Engineer: The target is a GIY-YIG nuclease family protein from Thermomonas: MTDGWHLYLLRCRDGSLYAGIATDVERRFRQHAAGTGAKYTRSHPPECVLGSRAYPDRGSALRAECALKRQPKARKLGWLLDGADAAQAGASQPS

The starting nanobody, numbered sequentially, is: QVQLQESGGGLVQAGGSLRLSCAASGRTFSDYNMGWFRQAPGKEREFVTAIYGKRGITNYADSVKGRFTISRDNAKNTAYLQMNSLKPEDTAVYYCAGWLPYSSSSNLRLAYWGQGTQVTVSS

Structure prediction before any mutation:
């Protein structure tokens, strides 16, 4: 269990991507899978969580969600994986 | 220590094929998502394909669907990318990545990345 707010990215069975925020991504995914999550995922059943990233508070997670949604589909996952953590690490990569 | 090492890149004529390998060491990746990304000169790195978790669900970028196939061999801790019908537009450095879908609050690294292997498709 992670604490705080997370931005997450789902792959839906039809190949589309869904982004959202939650405090418990596994539980949120189960809600989506059960049809109790979001209107979009009722029409586009979720298949798996592609990844998630923690943020200090809900506001920062929401701003990150907006930024992720602006990325082209082909860059969304890479953006999530590289995101603010890579930039905040100051260009110093793992040794 | 954990490492991902790509191999199999090179120069190939349009219409040709290459097979890339991503050998992982330092930990077992059978529970990880593993994927391939590419970066062409002057462009942002983009998603190519991934194979997710133990279920082995696969996903492909529209630009490579039908031409590329991802697979993995958990016994060898290795992911593969078979690239067929290559086009000059596929020219890029190809990176292997491995990550878990759920981050922990104390985890500063979301993904392990390889060093990249160059694929050049001439026409």
């Amino acid at each position: 269990m992670t604490d705080g707010w997370h931005l997450y990215l789902l792959r839906c069975r039809d190949g589309s991507l869904y982004a959202g925020i939650a405090t418990d991504v596994e539980r949120r995914f189960r809600q989506h899978a059960a049809g109790t999550g979001a209107k979009y995922t009722r029409s586009h059943p979720p298949e798996c969580v592609l990844g998630s990233r923690a943020y200090p508070d809900r506001g920062s997670a929401l701003r990150a969600e907006c930024a992720l949604k602006r990325q082209p589909k082909a860059r969304k996952l890479g953006w999530l994986l590289d995101g603010a953590d890579a930039a905040q690490a100051g260009a110093s990569q793992p040794s | 220590q954990v490492q991902l090492q790509e191999s199999g890149g090179g120069l190939v004529q349009a219409g040709g094929s290459l097979r890339l390998s991503c050998a992982a060491s330092g930990r077992t990746f059978s529970d990880y998502n593993m994927g391939w990304f590419r970066q062409a000169p002057g462009k942002e790195r983009e998603f190519v394909t991934a194979i997710y978790g133990k279920r082995g669900i696969t996903n492909y970028a529209d630009s490579v669907k039908g031409r590329f196939t991802i697979s993995r061999d958990n016994a060898k801790n290795t992911a593969y990318l078979q690239m067929n019908s290559l086009k000059p537009e596929d020219t890029a450095v190809y990176y292997c990545a491995g990550w878990l879908p759920y981050s922990s609050s104390s985890n500063l690294r979301l993904a392990y990345w390889g060093q990249g292997t160059q694929v050049t498709v001439s026409s």

Analyst: All structures and outcomes here are computer predictions, with nothing measured in a lab.

Engineer: Do aspartate in place of Tyr102 and asparagine in place of Ser105, both in CDR3, make the binder less effective?

Analyst: Yes, predicted binding weakens, so the starting sequence remains the working design. Tyr102 lies against the target's Val25, Glu26 and Val49; aspartate loses that packing and probably repels Glu26. Position 105 makes little contact either way, though the changes are not separated.

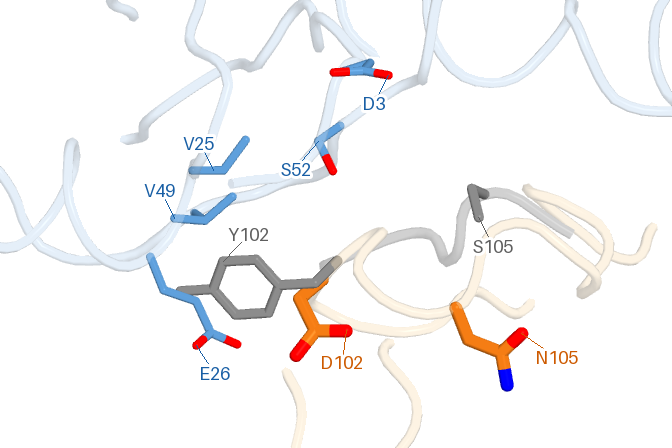
Aspartate 102 and asparagine 105 with target Asp3, Val25, Glu26 and Val49, showing old side chains gray, new ones orange and target residues blue. Throughout, dashed lines are the polar contacts of just the one model drawn; the description keeps to bonds found in a majority of the models.

Engineer: How would binding shift with serine in place of Pro101 in CDR3?

Analyst: It would probably strengthen, and this mutant becomes the working design. Serine keeps proline's contacts with the target's Val49 and Ser52 and adds a hydrogen bond to the Val49 backbone, a plausible source of the gain. Elsewhere, binder Asn33 loses its bond to target Leu50, and binder Arg55 no longer sits near the like-charged target Arg13.

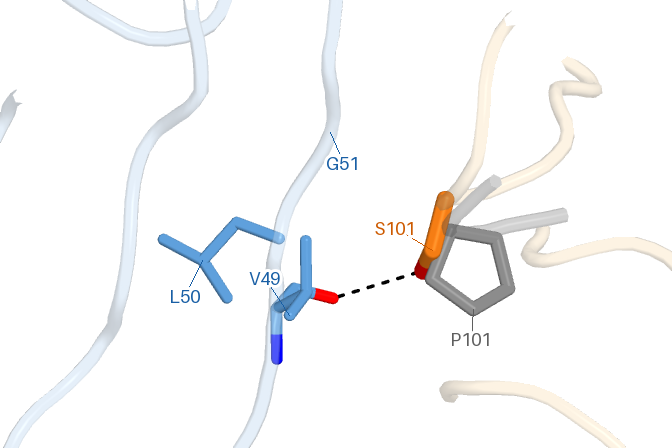
Serine 101 with target Val49, Leu50 and Gly51.

Engineer: Are serine in place of Trp99 and tyrosine in place of Arg109, both in CDR3, favourable?

Analyst: No, predicted binding is far worse, with no reliable placement of the binder. Trp99 hydrogen-bonds to the target's Leu50 backbone and covers Leu77 and Leu81, while Arg109 has no lasting contact. Losing the large ring is the likelier cause.

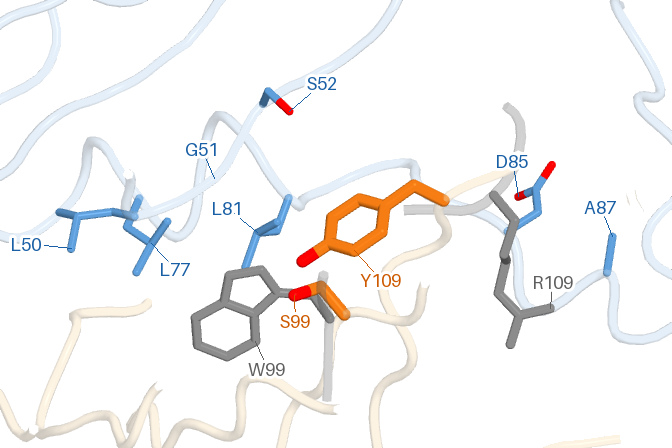
Serine 99 and tyrosine 109, overlaid on the working design's pose, with target Leu50, Leu77 and Leu81.

Engineer: Does tyrosine in place of Ser105 weaken binding?

Analyst: No, it is predicted to be about equally effective, and the serine stays. A hydrogen bond to the target's Asp3 backbone gives way to glancing contact with His6 and Ala54, suggesting that bond matters little.

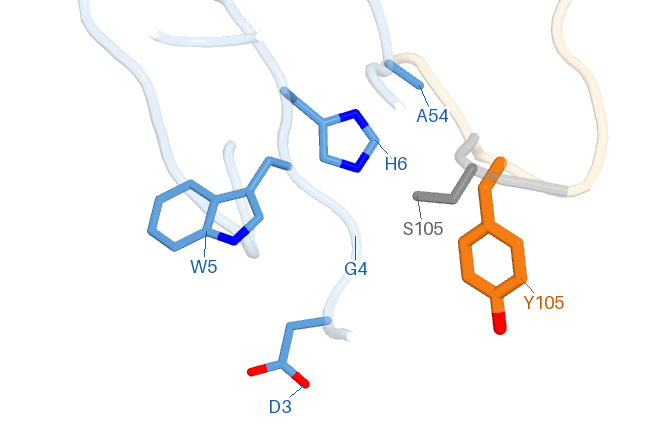
Tyrosine 105 with target Asp3, His6 and Ala54.

Engineer: How would binding respond to serine in place of Ala111 in CDR3?

Analyst: It would probably not change, so alanine remains. The binder repositions, trading packing against the target's Leu81 for a hydrogen bond to its backbone, apparently an even exchange.

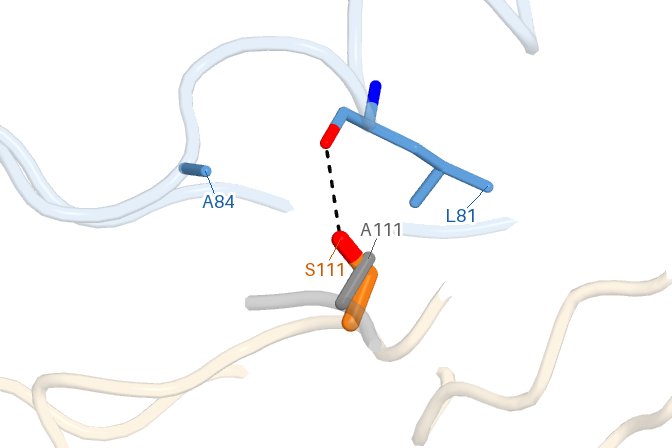
Serine 111 with target Leu81 and Ala84.

Engineer: Are arginine in place of Tyr52 in CDR2 and tryptophan in place of Ser103 in CDR3 favourable?

Analyst: The pair is predicted to be neutral and is not kept. The pose moves, and arginine exchanges tyrosine's packing on target Leu50 for contact with Cys48 and a bond to the Val49 backbone. Tryptophan gives up serine's hydrogen bonds to target His6 and Arg53, keeps the backbone bond to Ser52, and rests on Ala54. Gains and losses may cancel.

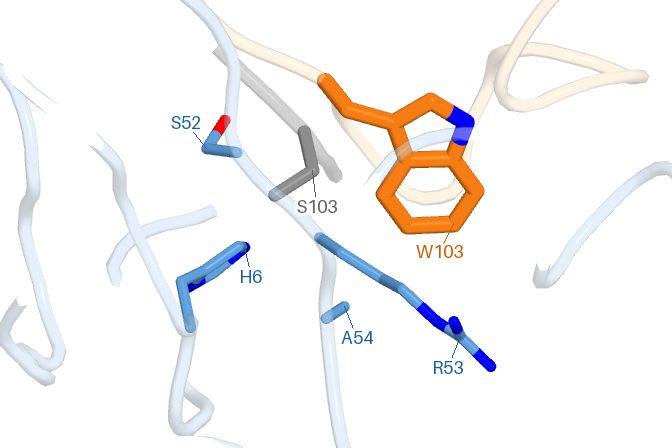
Tryptophan 103 with target His6, Ser52, Arg53 and Ala54.

Engineer: Does lysine in place of Tyr52, alone, make the binder less effective?

Analyst: Yes, far less in the prediction, which finds no dependable binding pose. Lysine may replace neither the ring's packing on target Leu50 nor arginine's contacts. Positive charge alone is a doubtful explanation, since arginine is tolerated alongside binder Trp103.

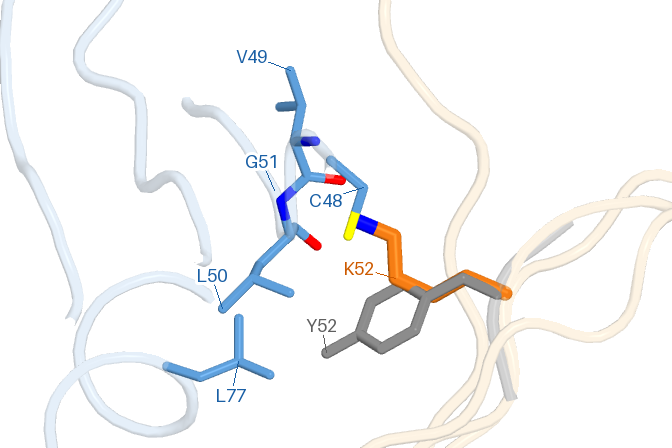
Lysine 52, overlaid on the working design's pose, with target Cys48, Val49 and Leu50.

Engineer: How would binding shift with isoleucine in place of Leu108 in CDR3?

Analyst: Probably not at all, so leucine stays. Neither side chain touches the target consistently.

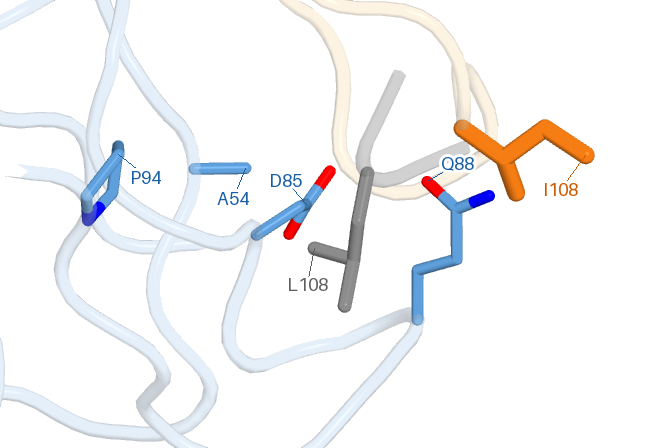
Isoleucine 108 with target Ala54, Asp85 and Gln88.

Engineer: Are serine in place of Asn59 in CDR2 and valine in place of Trp99 favourable?

Analyst: No, predicted binding falls sharply, and no convincing complex forms. Asn59 normally leans on the target's Arg11. Valine is hydrophobic, but cannot match tryptophan's reach over target Leu77 and Leu81 or its side-chain hydrogen bond. Both mutants lacking Trp99 fare badly, which implicates it, although each carries another change.

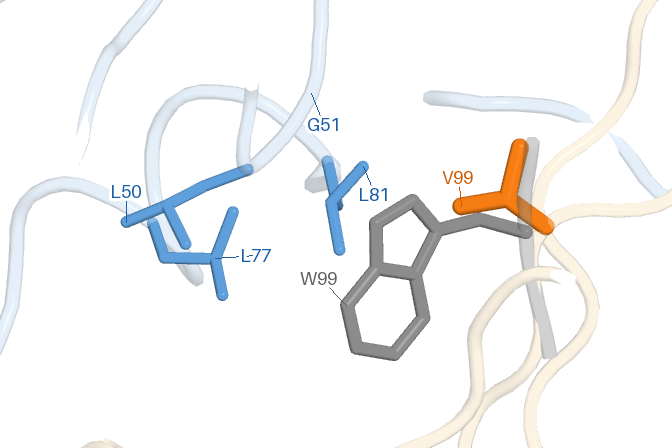
Valine 99, overlaid on the working design's pose, with target Leu50, Leu77 and Leu81.

Engineer: Does asparagine in place of Leu110 in CDR3 weaken binding?

Analyst: No, predicted binding is about level, and the change is set aside. Both residues lie against the target's Arg53, so that contact seems not to require a hydrophobic side chain.

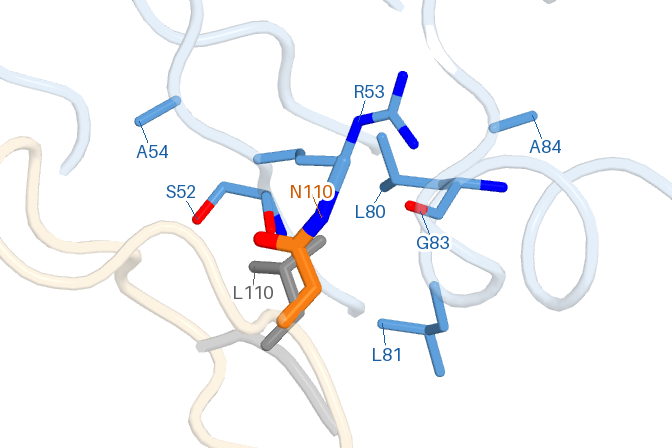
Asparagine 110 with target Arg53, Leu80 and Leu81.

Engineer: How would binding shift with lysine in place of Leu110?

Analyst: It would probably hold steady, so leucine remains. Lysine preserves the packing on target Arg53 despite their like charges, perhaps because its flexible tip can reach water.

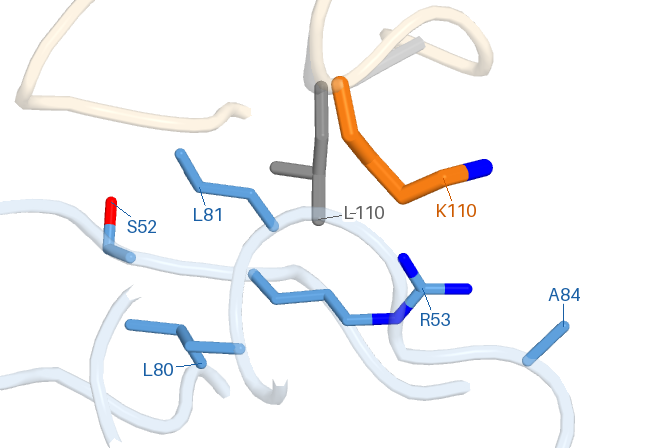
Lysine 110 with target Arg53, Leu80 and Leu81.

Engineer: Is glutamine in place of Asn59 favourable?

Analyst: It is predicted to be neutral and is not adopted. The longer amide still meets the target's Arg11 and also reaches Leu50, without evident benefit.

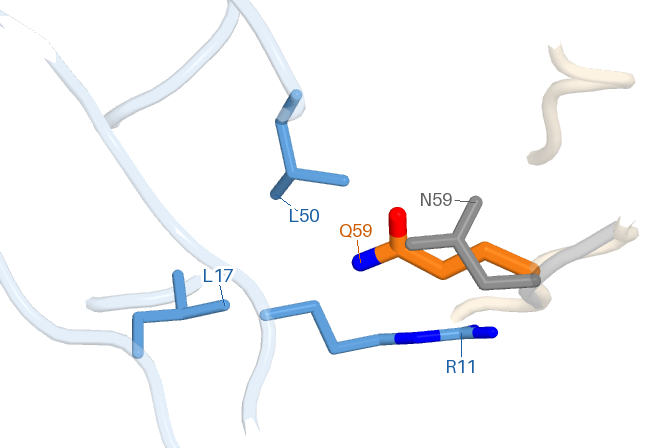
Glutamine 59 with target Arg11 and Leu50.

Engineer: Do aspartate in place of Ser103 and alanine in place of Leu108 make the binder less effective?

Analyst: No, predicted binding improves, and this becomes the working design. Of serine's contacts with target His6, Ser52 and Arg53, aspartate keeps only the backbone bond to Ser52. However, Ala108 gains a backbone hydrogen bond to target Arg53, and binder Ser105 and Leu110 now pair backbone to backbone with target Ala54 and Leu81, respectively. The loop seems to settle better, but neither change can be credited alone.

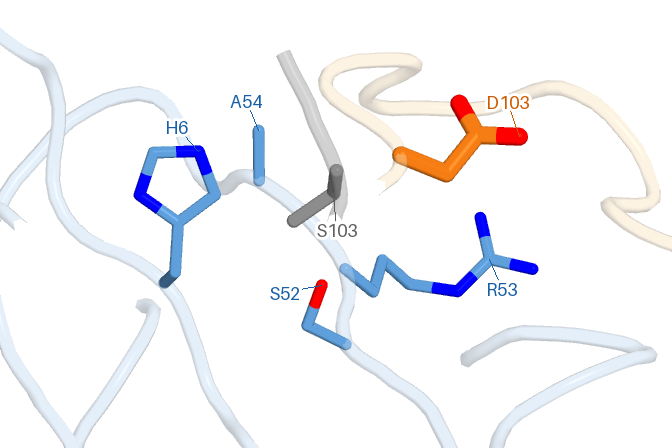
Aspartate 103 with target His6, Ser52 and Arg53.

Engineer: How would binding shift with glutamate in place of Asp103 and asparagine in place of Leu110?

Analyst: It would likely weaken, so neither is kept. Glutamate only brushes target His6 and Ser52, losing the backbone bond. Asparagine retains target Arg53 but loses Leu81. The backbone bonds from binder Ser105 and Ala108 also disappear, as does binder Ile57's contact with target Cys48. Asparagine's earlier neutrality does not clear it, because Leu110 has since gained contacts.

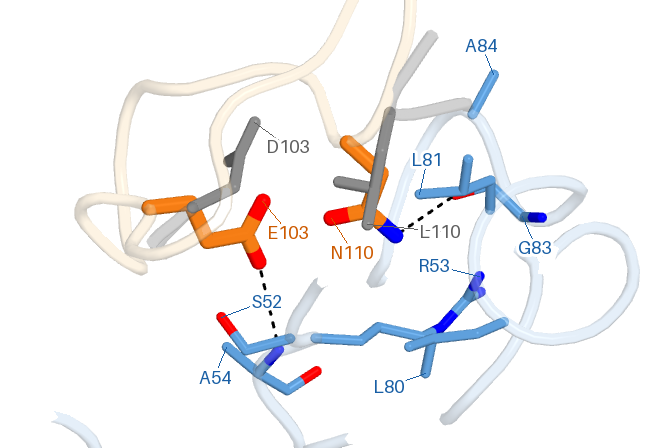
Glutamate 103 and asparagine 110 with target Ser52, Arg53 and Leu81.

Engineer: Is isoleucine in place of Ser105 favourable?

Analyst: No, it is predicted to be unfavourable, and serine stays. The backbone pairing with target Ala54 fades to a graze, and binder Ala108 and Leu110 lose their backbone bonds too. Branching near the backbone may disturb this loop shape; tyrosine was tolerated before that pairing formed.

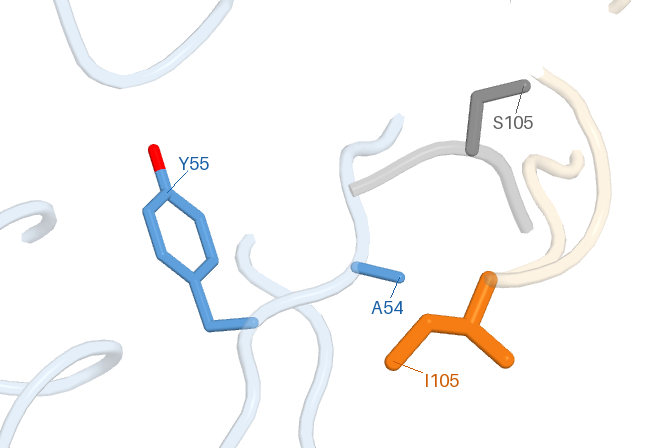
Isoleucine 105 with target Ala54 and Tyr55.

Engineer: Do asparagine in place of Ile57 in CDR2 and histidine in place of Tyr102 weaken binding?

Analyst: Yes, the prediction is worse, so both are dropped. Histidine preserves the packing on target Val25, Glu26 and Val49, whereas asparagine scarcely reaches target Glu47 and Cys48, where isoleucine rests. Binder Ser105 also loses its pairing with target Ala54. The lost isoleucine packing is a plausible cause, but histidine may contribute.

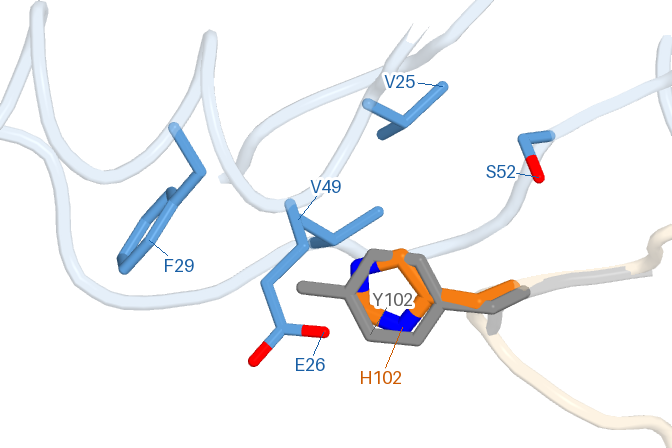
Histidine 102 with target Val25, Glu26 and Val49.

Engineer: How would binding shift with aspartate in place of Asn33 in CDR1?

Analyst: It would likely weaken, so asparagine stays. Both residues only skim target Leu50, so local contacts do not explain the result. Farther away, binder Ile57 loses target Glu47, and binder Ser105 and Ala108 lose their backbone bonds.

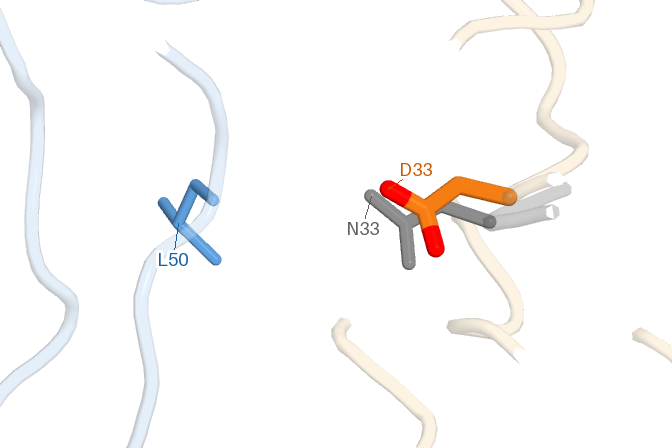
Aspartate 33 with target Leu50.

Engineer: Which design comes out best?

Analyst: The one carrying Ser101, Asp103 and Ala108. It is predicted to bind better than the starting nanobody, with moderate confidence in its interface: QVQLQESGGGLVQAGGSLRLSCAASGRTFSDYNMGWFRQAPGKEREFVTAIYGKRGITNYADSVKGRFTISRDNAKNTAYLQMNSLKPEDTAVYYCAGWLSYDSSSNARLAYWGQGTQVTVSS

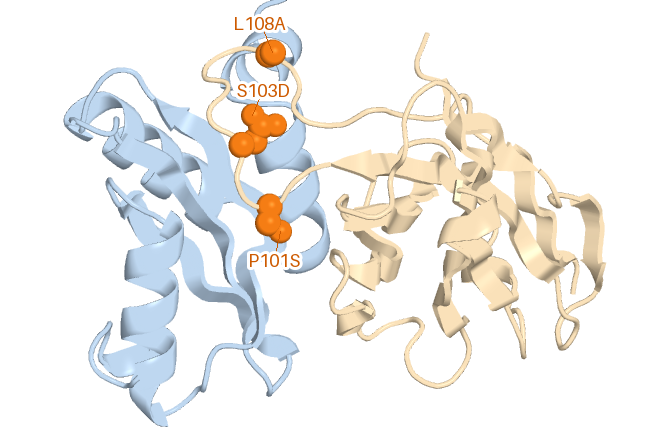
The final complex, with the target pale blue, the binder pale orange and the changed side chains as orange spheres.

Engineer: What does this target want from a binder?

Analyst: The predictions favour a CDR3 that hydrogen-bonds along the target's Val49 to Ala54 stretch while covering helical Leu77 and Leu81. On the binder, that suggests tryptophan at 99, serine at 101 and an aromatic ring at 102. Aspartate at 103 with alanine at 108, serine at 105 and leucine at 110 support the backbone bonding.

In CDR2, they favour keeping Tyr52 and Ile57 against the target's Glu47 to Leu50 strand, and an amide at 59 beside target Arg11. Framework contacts remain untested: binder Phe37 and Phe47 cover target Leu77, while binder Glu44 and Arg45 form salt bridges with target Arg75 and Asp82, respectively.

The predictions argue against lysine at 52, isoleucine at 105 and aspartate at 33. Paired changes also warn against small residues at 99, aspartate at 102, asparagine at 57, and glutamate at 103 combined with asparagine at 110.